Interviewer: What is the target?

Designer: It is bS16c, a protein of the chloroplast's small ribosomal subunit. The binder, a nanobody of 120 residues, sits where a strand of the target meets neighbouring helices and loops. Both the structures and the shifts in binding described here come from computation, with nothing measured.

Interviewer: The target sequence is: MVKLRLKRCGRKQRAVYRIVAIDVRSRREGRDLQKVGFYDPIKSQTYLNVPAILDFLEKGAQPTETVYDILKRAEVFKEFRLNQTKFN

The starting nanobody is: QVQLVESGGGLVQAGGSLRLSCAASGSSLILLNGGWYRQAPGKQREVVATSYLRGPPEYADSVKGRFTISRDNDKNTVDLQMNNLKPEDTADYYCRAILRDSRGNYYIYWGQGTQVTVSS

Predicted starting complex, target first:
């Protein structure tokens, strides 16, 4: 099972977060498949690789609640809805 | 590297008007969505207006008919014309932009905010 989740990075008290696709059921659980974005709460900046995110979602990846909220606020699910129709 | 620069806030009498401006300084990115949000003391930040790349803008019910959002894609600016201002419009106003590069990556930025105070 692949999840899209935040992975805390950087120094203590200056954390930034990577948004990663991760296989949680492999023998090496927690192995990152791909970085698909980042979130810097200090600078209030978010970066999303939307083509990669949509590709993972179409393959059944499950976003965590926090990642889902990030994607919803960036309106990524509106594009996913359109592309999902074409691929179904 | 990209900064959103808000301007146009201030003190105004009830019934007056202000124009807020937001520019994505130093950016060659394409503005997808631009929006204005506000936060009054002790309240959660709420959306005021959103300008989409395609389709009509959307407004909070409390500002419909009084506020108009507009965009300039050549300058990557998003402006909010606020007319018939009321004391309950008093808040910190924040610009939010979703920008896209040529590879399809999205960048979401927030401005630092500009204060609007409407006196009775």

Numbering runs sequentially along each chain, with no antibody scheme. How do they meet?

Designer: Mostly through the binder's CDR3 loop. Its Tyr106 and Ile108 form backbone hydrogen bonds with the target's Leu48 and Thr46, pairing as strands do in a sheet. From CDR1, Asn33 hydrogen-bonds to the target's Glu75. Each variant is compared with the parent sequence, the best design up to that point.

Interviewer: What does Gly104→Leu do in CDR3?

Designer: Predicted binding is weaker. The glycine only grazes the target's Leu48, Val50 and Pro51, and with leucine the binder has no reliable placement. The loop may need glycine's small size or its backbone freedom.

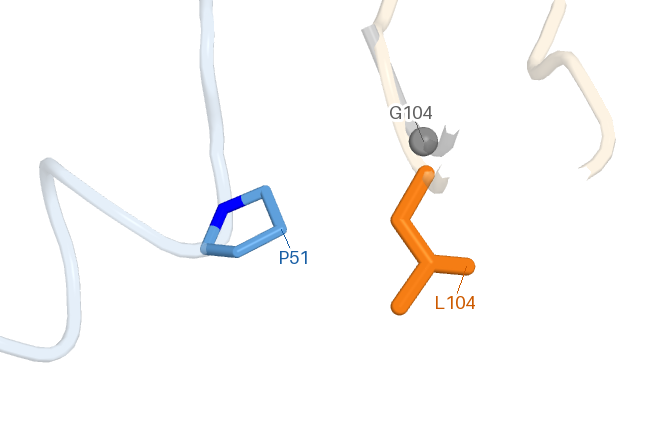
Gly104→Leu beside the target's Pro51, with the old side chain in gray, the new one in orange and target residues in blue. Here and below, any dashes link polar atoms that lie close in one sampled model; the text goes by what most predictions agree on, which may be fewer bonds.

Interviewer: And Arg96→Gln, in the same loop?

Designer: The modelled interaction gets weaker. Arginine hydrogen-bonds to the backbone of the target's Arg73. Glutamine is shorter and may not reach, though the variant's position is too uncertain to tell.

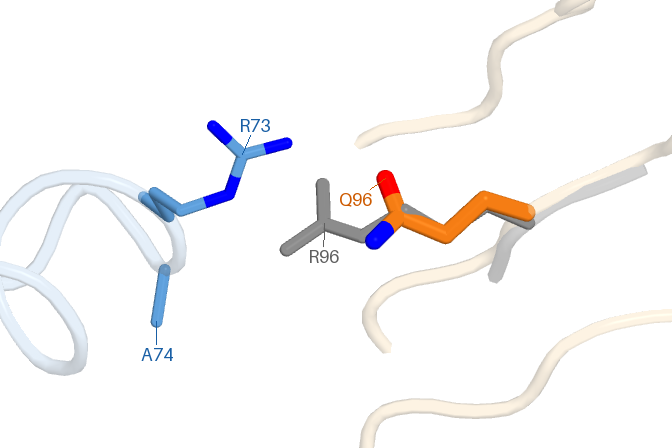
Arg96→Gln, shown with the target's Arg73 and Ala74.

Interviewer: How does Tyr109→Ser fare?

Designer: It weakens predicted binding. This CDR3 tyrosine rests against the target's Gln45, and serine has little surface to offer in its place. That is a plausible cause, but no dependable arrangement of the complex emerges.

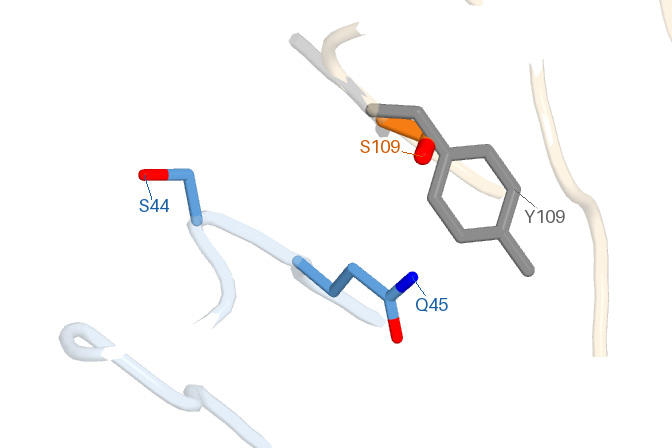
Tyr109→Ser near the target's Ser44 and Gln45.

Interviewer: What about Tyr106→Ser?

Designer: The modelled interaction is weaker, and the docking becomes uncertain. Besides its backbone pairing, tyrosine lies against the target's Val50 and hydrogen-bonds to Glu79. Serine keeps a hydroxyl, but presumably cannot span that distance or cover the valine.

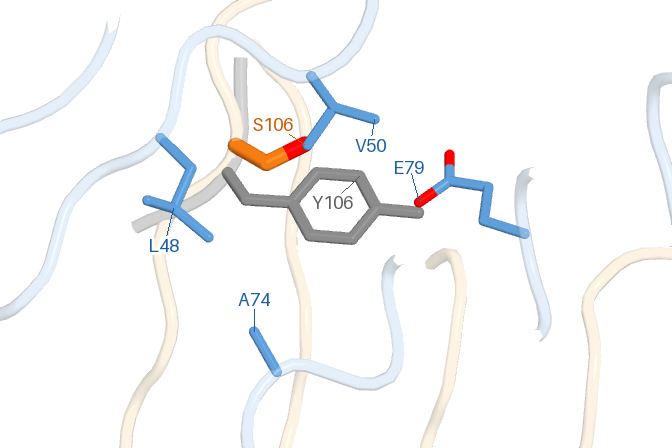
Tyr106→Ser with the target's Leu48, Val50, Ala74 and Glu79.

Interviewer: In CDR2, what comes of Tyr52→Trp?

Designer: Predicted binding weakens. Tyrosine lightly brushes the target's Glu75 and Lys78, while the tryptophan variant cannot be placed with confidence. A bulkier, less polar ring may suit this charged patch poorly.

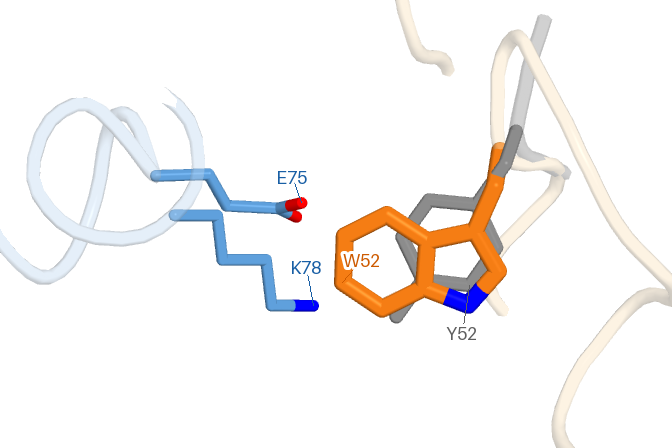
Tyr52→Trp laid onto the parent's pose, beside the target's Glu75 and Lys78.

Interviewer: And Pro57→Thr, also in CDR2?

Designer: The modelled interaction gets stronger, and this variant becomes the parent sequence. Neither residue keeps any lasting contact with the target, so the contacts do not explain the gain. Releasing proline's backbone constraint might let the loop settle differently.

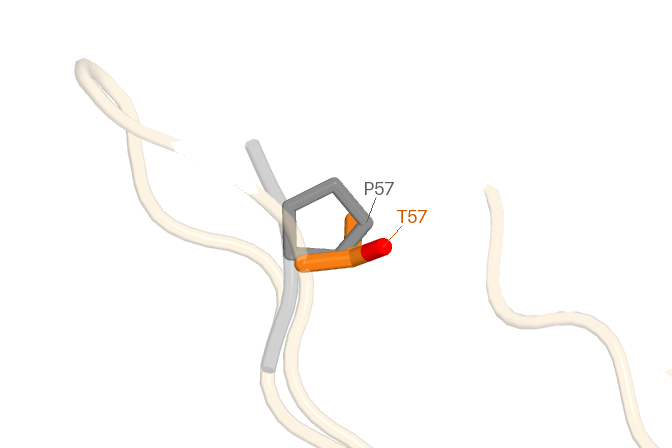
Pro57→Thr, with no target residue near enough to draw.

Interviewer: Back in CDR3, what does Tyr107→Met give?

Designer: Much weaker predicted binding. The binder's tyrosine packs against the target's Tyr47, and with methionine there is no trustworthy pose. A flexible chain probably substitutes poorly for a flat ring.

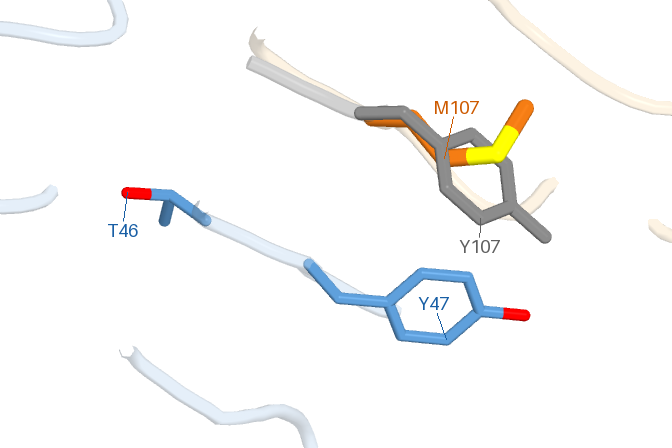
Tyr107→Met next to the target's Thr46 and Tyr47.

Interviewer: How about Asn105→Asp?

Designer: The modelled interaction becomes far weaker. The CDR3 asparagine both leans on the target's Tyr47 and hydrogen-bonds to it. Aspartate has nearly the same shape, but adds a negative charge and lacks the amide's hydrogen-bond donor. Either could matter, and the variant's placement is too doubtful to distinguish them.

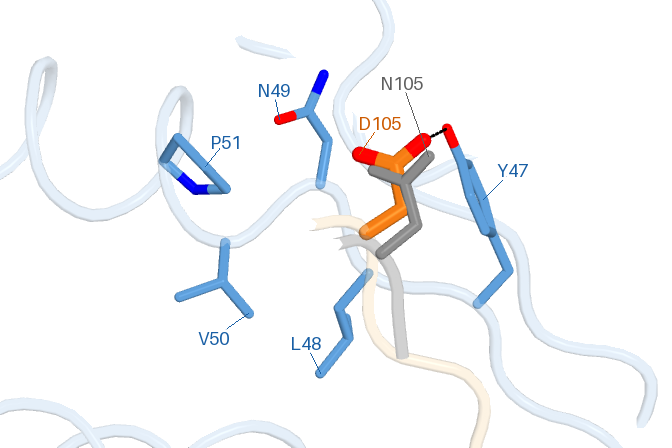
Asn105→Asp alongside the target's Tyr47, Leu48, Asn49, Val50 and Pro51.

Interviewer: What happens with Tyr107→Leu?

Designer: Predicted binding is far weaker. The ring that met the target's Tyr47 is gone, and no convincing complex results. Taken with methionine, this suggests that being hydrophobic is not enough here.

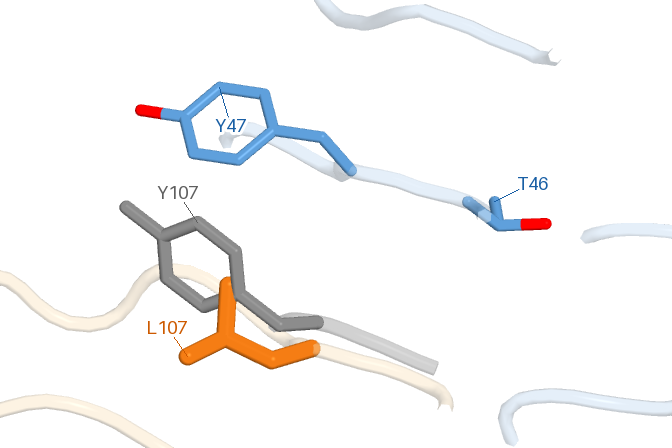
Tyr107→Leu with the target's Thr46 and Tyr47.

Interviewer: And Tyr107→Trp?

Designer: This strengthens the modelled interaction, so it joins Thr57 in the parent sequence. Tryptophan keeps the packing on the target's Tyr47 and extends to Phe38 and Gln45. A broad aromatic face seems to be what this position rewards, which fits methionine and leucine too.

Other contacts shift as well. The binder's Asn105 now packs on the target's Asn49, and framework Trp110 trades packing on the target's Ser44 for a backbone hydrogen bond to it. The binder's Tyr52 loses a hydrogen bond it has in the previous parent, to the target's Lys78, and its Ile98 comes away from Glu75.

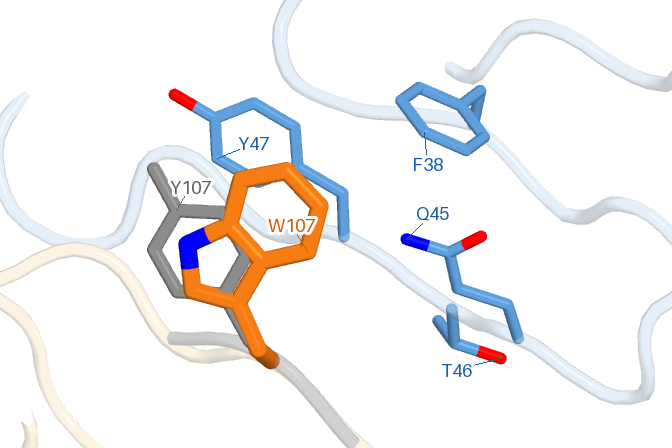
Tyr107→Trp among the target's Phe38, Gln45, Thr46 and Tyr47.

Interviewer: What is the effect of Tyr52→Lys?

Designer: Predicted binding is essentially unchanged, and the parent sequence keeps tyrosine. Lysine packs on the target's Glu75 as tyrosine does and adds a salt bridge to it, but also brings positive charge close to the target's Lys78. Attraction and repulsion may roughly cancel. Elsewhere, the binder's Trp110 regains its packing on Ser44.

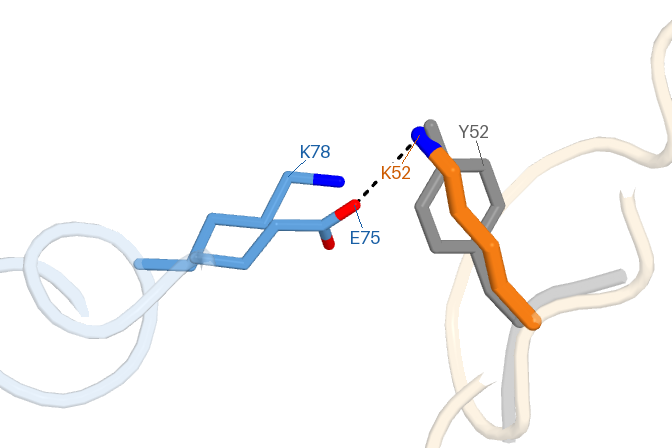
Tyr52→Lys beside the target's Glu75 and Lys78.

Interviewer: What about Arg103→Tyr in CDR3?

Designer: The modelled interaction weakens. Both side chains merely skim the target's Pro51, so the contacts offer no explanation.

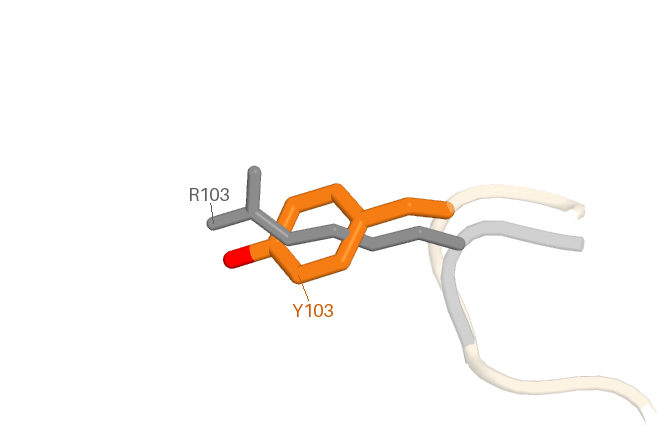
Arg103→Tyr, with no target residue close enough to appear.

Interviewer: How does Tyr52→Arg turn out?

Designer: Predicted binding is stronger, and the mutation is carried into the parent sequence. Arginine keeps the packing on the target's Glu75 and adds a salt bridge, while lying near the like-charged Lys78. The binder's Ile108 loses its packing on the target's Ala74.

Lysine makes the same contacts at position 52 without a gain, so charge alone cannot be the reason. Arginine's flat, spread-out charged group may pair better with the glutamate or tolerate the neighbouring lysine more easily.

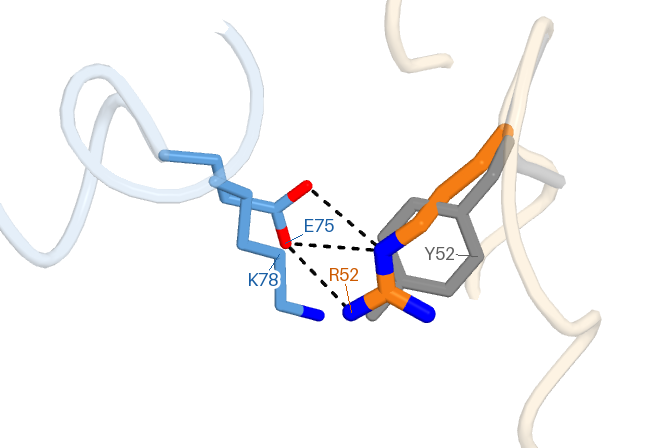
Tyr52→Arg with the target's Glu75 and Lys78.

Interviewer: And Tyr106→His?

Designer: The modelled interaction gets much weaker. Histidine retains the backbone bond to the target's Leu48 and the packing on Val50. However, it loses Val76 and only rests against Glu79, where tyrosine forms a hydrogen bond. The binder's Ile108 recovers its contact with Ala74, to little avail. As with serine, a shorter side chain seems unable to serve both the valines and the glutamate.

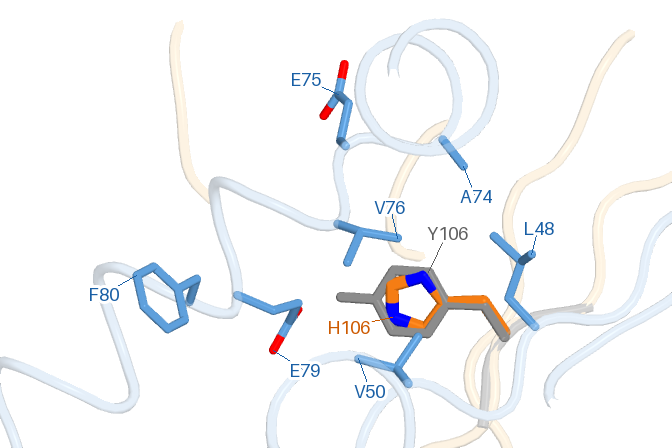
Tyr106→His amid the target's Leu48, Val50, Ala74, Glu75, Val76, Glu79 and Phe80.

Interviewer: What does Gly104→Asp do?

Designer: It makes predicted binding weaker. Glycine hardly meets the target's Val50 and Pro51, whereas aspartate presses on Pro51, and the binder's Tyr106 loses its hydrogen bond to the target's Glu79. Given leucine's result, a side chain here may disturb the loop, so an added contact need not help.

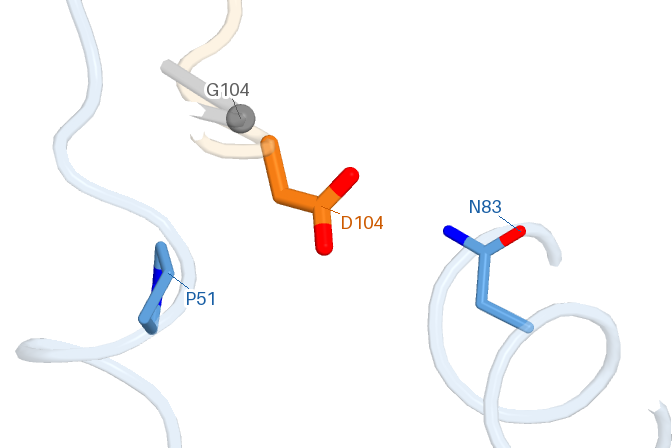
Gly104→Asp near the target's Pro51 and Asn83.

Interviewer: And Asn105→Pro?

Designer: Predicted binding drops sharply. Asparagine hydrogen-bonds to the target's Tyr47 and packs on it and Asn49, while the proline variant has no settled pose. Proline lacks the amide, as aspartate does, and may also bend the backbone just ahead of the strand pairing.

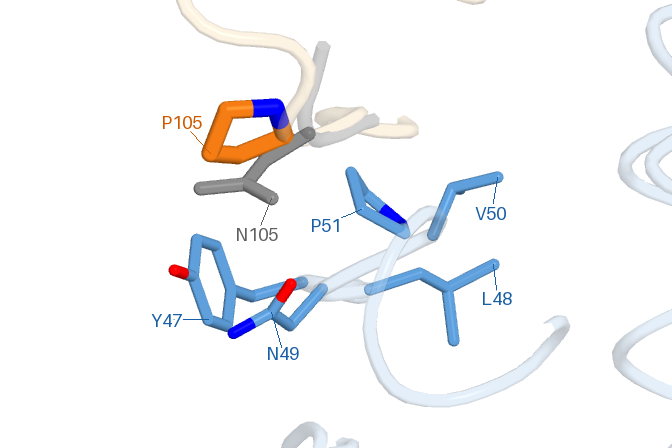
Asn105→Pro with the target's Tyr47, Leu48, Asn49, Val50 and Pro51.

Interviewer: Which design comes out best overall?

Designer: The one carrying Tyr52→Arg/Pro57→Thr/Tyr107→Trp. Its predicted binding is far stronger than the starting nanobody's, and its interface is modelled with confidence.

Its sequence is: QVQLVESGGGLVQAGGSLRLSCAASGSSLILLNGGWYRQAPGKQREVVATSRLRGPTEYADSVKGRFTISRDNDKNTVDLQMNNLKPEDTADYYCRAILRDSRGNYWIYWGQGTQVTVSS

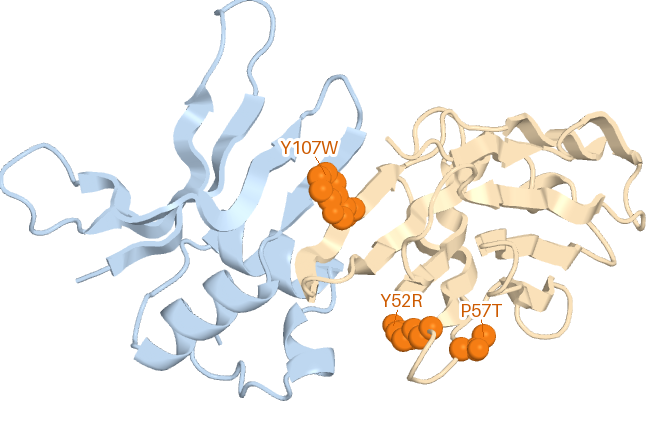
The whole final complex, with the target in pale blue, the binder in pale orange and the side chains that differ from the start as orange spheres.

Interviewer: So what does this target want from a binder?

Designer: The predictions favor a CDR3 that pairs along the target's strand, with binder residues 106, 108 and 110 bonding to the backbone of Leu48, Thr46 and Ser44. On that scaffold they favor a large aromatic at 107, best of all tryptophan, against the target's Tyr47 and Gln45. Asparagine at 105 suits Tyr47 and Asn49, and tyrosine at 109 suits Gln45.

Toward the helices, they favor tyrosine at 106 to cover the target's Val50 and Val76 and reach Glu79. Arginine is preferred at 96, for the backbone of Arg73, and at 52, for Glu75, which the binder's Asn33 also engages. Thr57 and Arg103 are favored for reasons the contacts leave open.

The predictions argue against shrinking the side chains at 96, 106 or 109, and against methionine or leucine at 107. They also disfavor aspartate or proline at 105, tryptophan at 52, and replacing the glycine at 104 with leucine or aspartate.